Client: My target is nitrogen regulatory protein P-II from Gammaproteobacteria.

Its sequence is: MDINKVTAIFDEFRLKEVVETLIRHGVKGFTLHPVRGRGYYFDSFNENHLIKHIQMEIYAKAEQAKEIAQLIVDAAHVNADSEGLVCIVPVNDLLWIHDKRSATDNDFQFHR

My starting design is a 70-residue minibinder: SEGLTLTVWKPAVDRVSKEELRRRLEELVERYAGTEEAPYAYAFAAMASNIKGDPEATEYFLELLRRAQS

How does it sit?

Consultant: All the structures and binding outcomes here are computed predictions, not measurements. The binder's Leu6 and Val8 form backbone hydrogen bonds with target Leu32 and Phe30, pairing two strands. Nearby, binder Trp9 and Pro11 rest on target Trp96. One binder helix sets Tyr40, Ala43 and Met47 against a hydrophobic patch including target Leu15, Val19, Ile23 and Phe30, while another runs along target Lys16 to Ile23.

Client: What happens with Lys10 to Asp and Leu62 to Trp in the binder?

Consultant: Lys10 lies against target Lys28 and bonds to its backbone, while Leu62 touches target Ile23. Predicted affinity decreases sharply, and the model finds no reliable placement. Tryptophan may be too bulky here, but either mutation could be responsible.

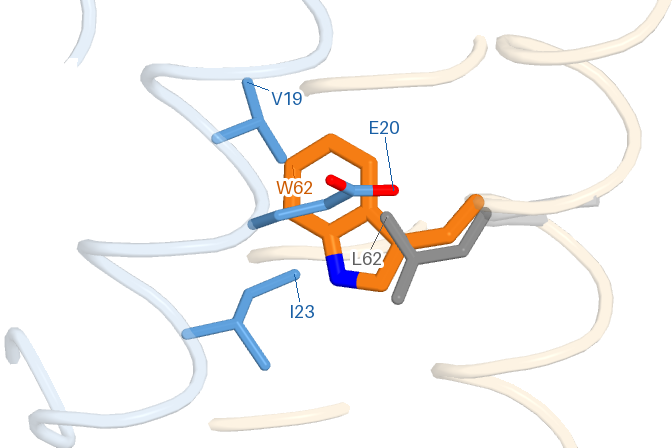
Leu62 to Trp is overlaid on the parent's pose near target Val19, Glu20 and Ile23, with the old side chain gray, the new one orange and target residues blue. Only one of the repeated predictions is pictured each time, with dashes for its possible hydrogen bonds; the text counts only contacts that most of the models share.

Client: How about Ala43 to Val with Asn50 to Glu?

Consultant: Ala43 touches target Leu15, and Asn50 hydrogen-bonds to the backbone of target Ile23. The modelled interface deteriorates. Valine additionally reaches target Val19 and Phe30, but glutamate loses the hydrogen bond, presumably because it cannot donate one. Binder Glu36 also loses its salt bridge to target Lys52.

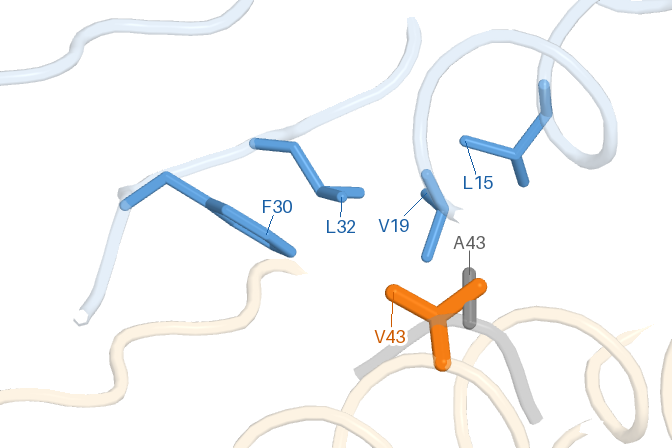
Ala43 to Val is shown with target Leu15, Val19, Phe30 and Leu32.

Client: And Phe44 to Tyr with Gln69 to Met?

Consultant: Phe44 rests on target Phe30, and Gln69 bonds to the backbone of target Glu12 and Lys16. Predicted affinity is essentially unchanged, so the parent sequence stays. Tyrosine only grazes Phe30, while methionine lies against target Phe13, Leu15 and Lys16. That packing may offset the lost bonds.

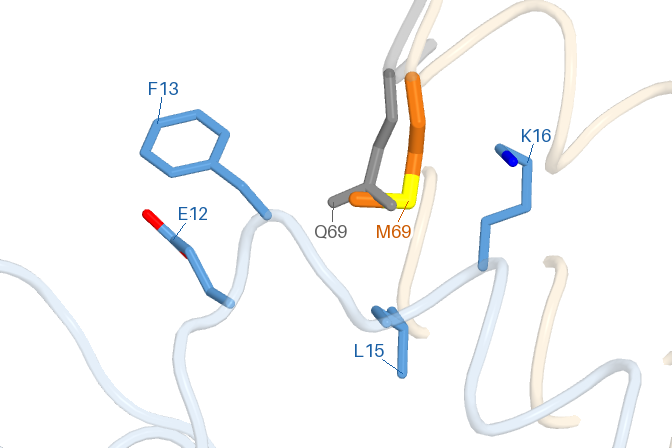
Gln69 to Met is shown beside target Glu12, Phe13, Leu15 and Lys16.

Client: Suppose we combine Ala43 to Leu and Phe44 to Val, which touch target Leu15 and Phe30 respectively?

Consultant: The modelled interaction gets weaker. Leucine adds contact with target Val19, but valine hardly reaches Phe30, and binder Ile51 loses that ring too. Extra bulk at one position apparently fails to replace packing removed next door.

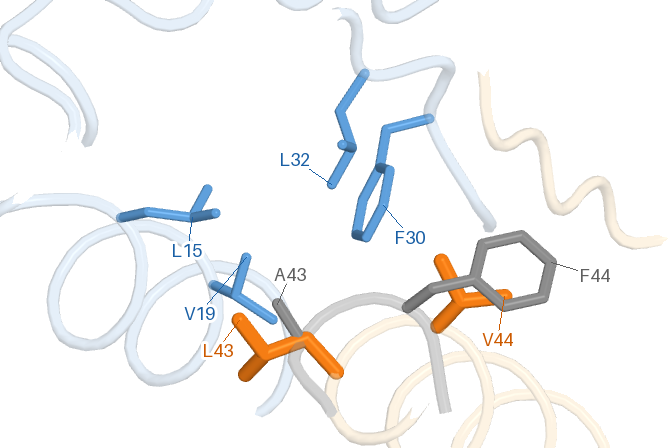
Ala43 to Leu and Phe44 to Val appear with target Leu15, Val19, Phe30 and Leu32.

Client: What about Lys10 to Asn and Leu65 to Glu?

Consultant: Lys10 meets target Lys28, and Leu65 covers target Lys16 and Val19. This variant is far less likely to bind, by the model, and has no dependable pose. Burying a carboxylate against Val19 could be costly, though the Lys10 mutation may also matter.

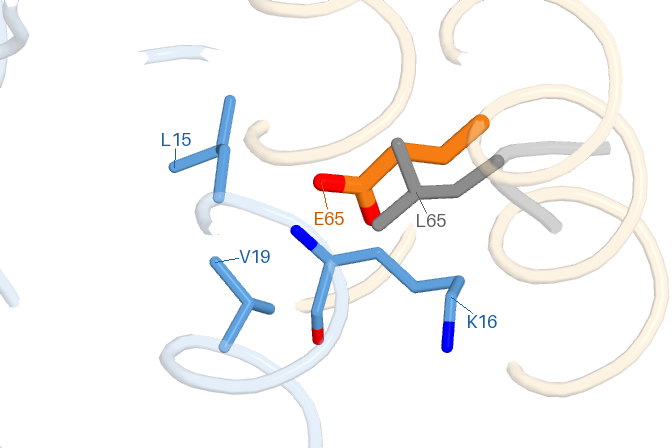
Leu65 to Glu is shown near target Leu15, Lys16 and Val19.

Client: What do Leu6 to Phe and Met47 to Gln do?

Consultant: Leu6 pairs with the backbone of target Leu32, while Met47 sits among target Val19, Leu22, Ile23 and Phe30. Predicted affinity increases, and both mutations enter the parent sequence. Phenylalanine keeps the backbone bond and adds packing on Leu32. Glutamine lies along target Lys28 to Phe30 and hydrogen-bonds to the backbone of target Val27. Its amide plausibly suits this loop's available backbone, but the two contributions cannot be separated.

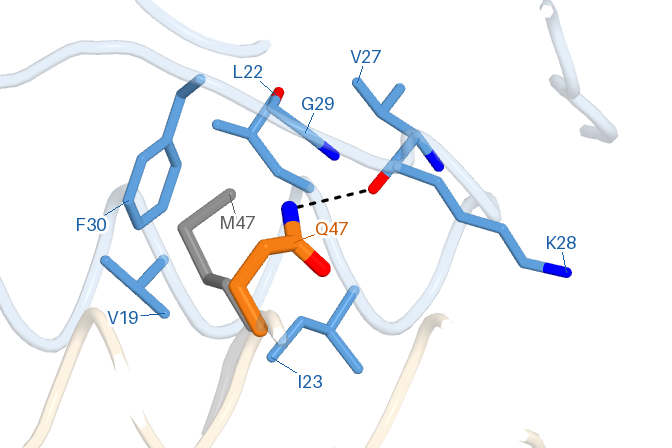
Met47 to Gln is shown among target Val19, Leu22, Ile23 and Val27 through Phe30.

Client: How does Val8 to Thr with Ile51 to Glu fare?

Consultant: Val8 packs against target Phe30 and pairs with its backbone, and Ile51 touches target Lys28. These mutations are expected to reduce affinity. Glutamate stays against Lys28 without a salt bridge, while threonine has no steady contact, and binder Thr7 loses its bond to target Thr31. The strand pairing seems to loosen.

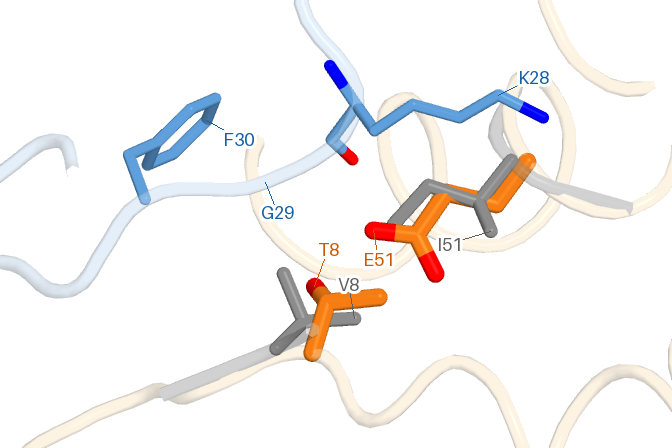
Ile51 to Glu and Val8 to Thr appear with target Lys28, Gly29 and Phe30.

Client: And Pro39 to Asp with Ala46 to His?

Consultant: Pro39 just brushes target Leu15, as Ala46 does target Ile23. The modelled interface deteriorates severely, leaving no trustworthy pose. A charge or a large polar ring may fit poorly beside this hydrophobic patch.

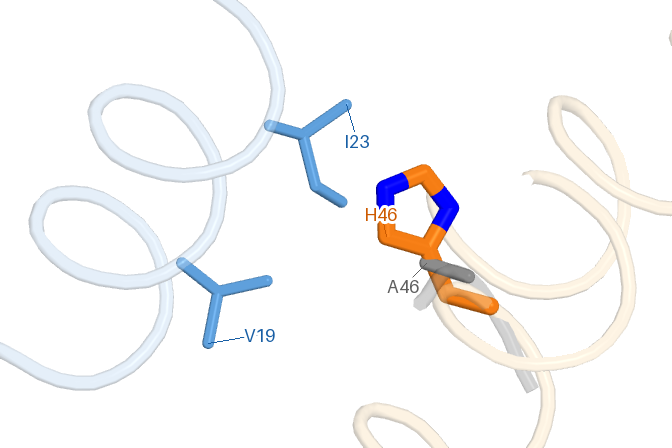
Ala46 to His is shown near target Val19 and Ile23.

Client: What comes of Trp9 to Met with Gln69 to Met?

Consultant: Trp9 spans target Gly29, Phe30, Ile58, Tyr59 and Trp96, while Gln69 bonds to the backbone of target Glu12 and Lys16. Predicted affinity decreases. Met9 keeps only Tyr59 and Trp96, and Met69 packs without those bonds. Since Met69 appeared in a neutral variant earlier, suspicion falls on the reduced coverage at position 9.

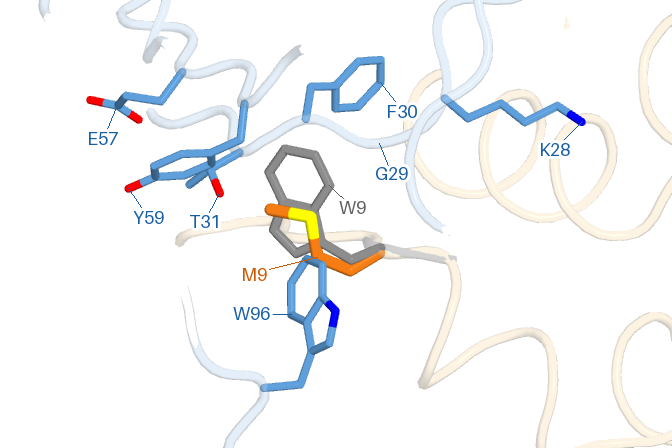
Trp9 to Met is shown with target residues including Gly29, Phe30, Tyr59 and Trp96.

Client: How about Glu2 to Tyr and Ala46 to Leu?

Consultant: Glu2 forms a salt bridge with target Arg36, and Ala46 scarcely reaches target Ile23. The modelled interaction gets much weaker. Tyrosine finds no lasting partner. Leucine contacts target Val19 and Ile23, but binder Thr58 and Leu62 both lose Ile23, so it may wedge their helix away. The missing salt bridge could contribute too.

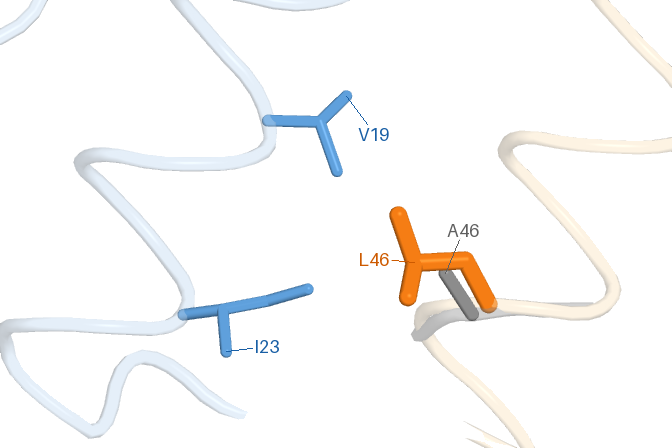
Ala46 to Leu is shown beside target Val19 and Ile23.

Client: What if Phe6 goes back to Leu, together with Asn50 to Ser?

Consultant: Phe6 lies on target Leu32, and Asn50 on target Ile23. Predicted affinity holds about level, and the parent sequence is kept. Leucine retains the backbone bond without the packing, and serine still touches Ile23. This hints that Gln47 matters more than Phe6, although binder Lys10 regains its hold on target Lys28, which could mask a loss.

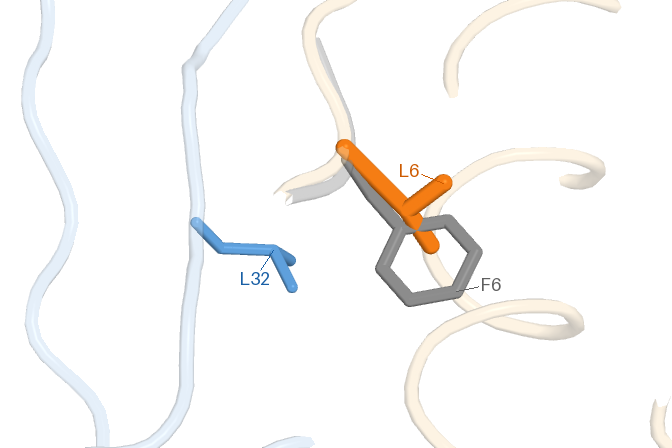
Phe6 to Leu is shown next to target Leu32.

Client: And Ala43 to Leu with Leu65 to Lys?

Consultant: Ala43 faces target Leu15, while Leu65 rests on target Lys16 and Val19. The pair is expected to reduce affinity greatly, and no convincing complex emerges. Lysine may be repelled by Lys16, and leucine may crowd the helices.

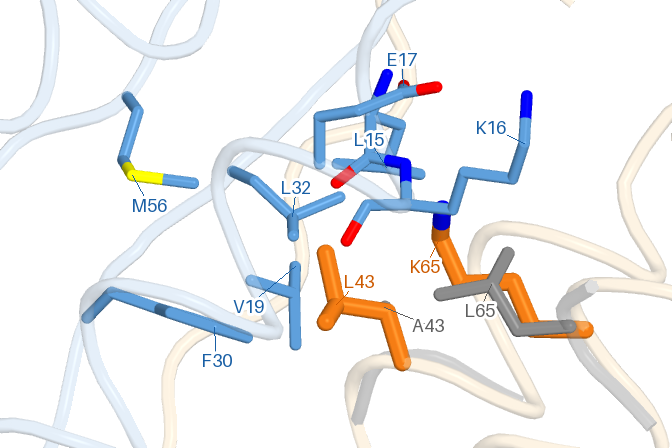
Leu65 to Lys and Ala43 to Leu are overlaid on the parent's pose near target Leu15, Lys16, Val19 and Phe30.

Client: What about Ala43 to Val with Gln69 to Glu?

Consultant: Ala43 contacts target Leu15, and Gln69 bonds to the backbone of target Glu12 and Lys16. Predicted affinity decreases steeply, with no reliable pose to inspect. Glutamate removes a hydrogen-bond donor and brings negative charge near Glu12, possibly compounding crowding from valine.

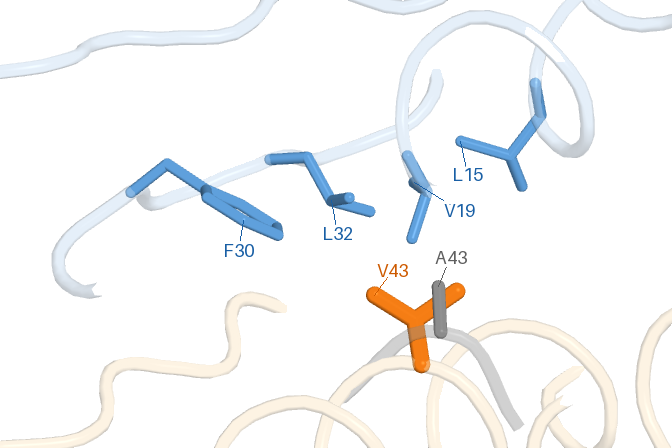
Ala43 to Val appears among target Leu15, Val19, Phe30 and Leu32.

Client: And Ala43 to Val with Asn50 to Gly, at the contacts with target Leu15 and Ile23?

Consultant: By the model, this variant is much less likely to bind, and its placement is uncertain. Glycine may destabilize the binder's helix. Still, every variant enlarging Ala43 has lost ground, which suggests limited room, although none changes it alone.

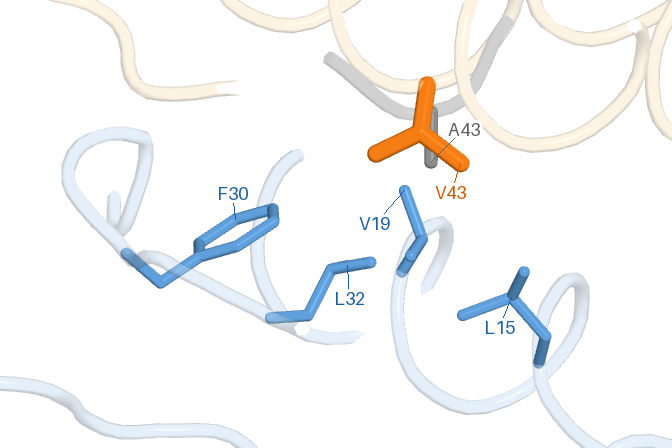
Target Leu15, Val19, Phe30 and Leu32 are drawn around Ala43 to Val.

Client: What happens with Arg15 to Lys and Ile51 to Ala?

Consultant: Binder Arg15 hydrogen-bonds to target His98 and forms a salt bridge with target Asp99, while Ile51 touches target Lys28. The modelled interface improves, making this the parent sequence. Lysine keeps the salt bridge and touches His98 without the hydrogen bond, and alanine still meets Lys28. Binder Lys10 gains packing on target Lys28 and Gln109, while binder Val8 and Trp9 lose theirs on target Phe30. These mixed changes do not clearly explain the gain.

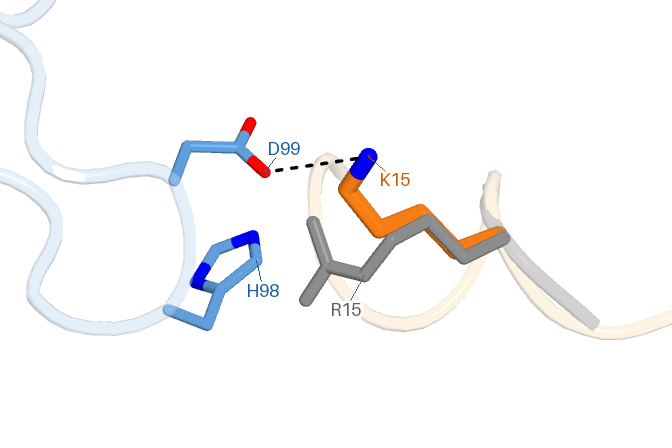
Arg15 to Lys is shown with target His98 and Asp99.

Client: How about returning Lys15 to Arg, with Tyr40 to Glu?

Consultant: Lys15 pairs with target Asp99. Tyr40 hydrogen-bonds to target Glu12 and nestles among target Leu15, Leu32, Pro34 and Ile54. The modelled interaction gets far weaker, with no credible pose. Earlier parents carry Arg15, so Glu40 is the likelier cause: it puts charge in a hydrophobic site beside another glutamate.

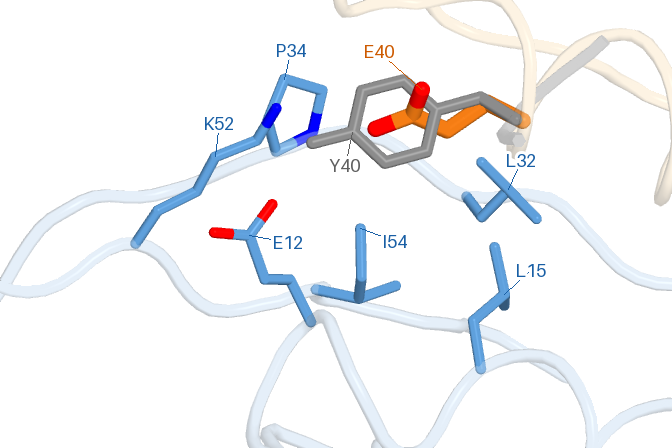
Tyr40 to Glu is shown among target Glu12, Leu15, Leu32, Pro34, Lys52 and Ile54.

Client: And Thr5 to Ser with Trp9 to Gln?

Consultant: Thr5 only skims target Thr31 to His33, and in this parent Trp9 packs against just target Trp96. The mutations are expected to enhance affinity, and both are carried forward. Serine settles against His33, while glutamine keeps Trp96 and adds a hydrogen bond to target His98. With the indole's wider contacts already gone, an amide may offer a bond that methionine could not, though Ser5 may share the credit.

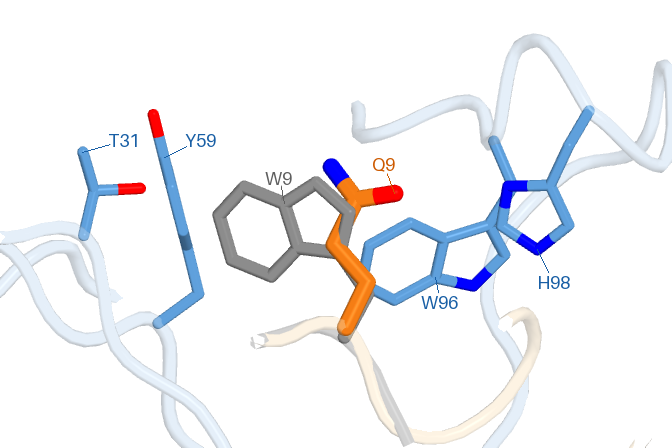
Trp9 to Gln is shown with target Thr31, Tyr59, Trp96 and His98.

Client: Which design comes out best overall?

Consultant: That variant, whose modelled interface is confident and much improved over the start. It carries Thr5 to Ser, Leu6 to Phe, Trp9 to Gln, Arg15 to Lys, Met47 to Gln and Ile51 to Ala.

Its sequence is: SEGLSFTVQKPAVDKVSKEELRRRLEELVERYAGTEEAPYAYAFAAQASNAKGDPEATEYFLELLRRAQS

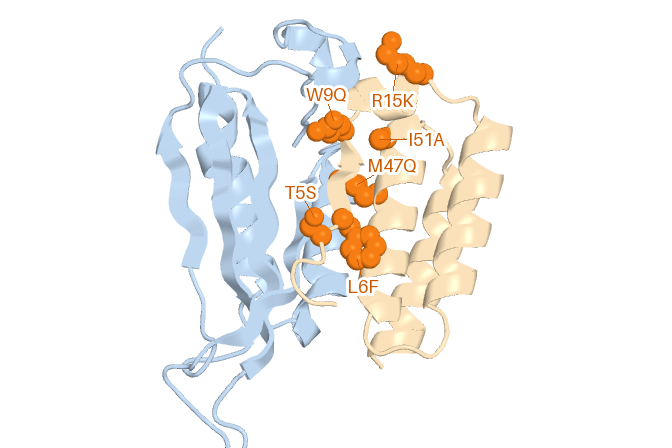
The final complex shows the target in pale blue and the binder in pale orange, with side chains that differ from the start as orange spheres.

Client: So what does this target want from a binder?

Consultant: The mutations come in pairs, so individual preferences are inferences. The predictions favor a strand paired with target Phe30 to Leu32, with hydrophobic side chains at binder positions 6 and 8. They also favor Tyr40 in the site around target Leu15, small residues at 43 and 46, and leucines at 62 and 65 against the target helix.

Around that core, they favor polar groups with specific partners: Gln47 for the backbone of target Val27, Gln9 for target His98, and a positive residue at 15 for target Asp99. Alanine seems sufficient at 51, and position 69 appears to accept glutamine or methionine.

They argue against enlarging binder positions 43 or 46, placing either charge at 65, or introducing acidic residues at 39, 40, 50, 51 or 69. Binder Lys10 and Val8 also look safest left alone.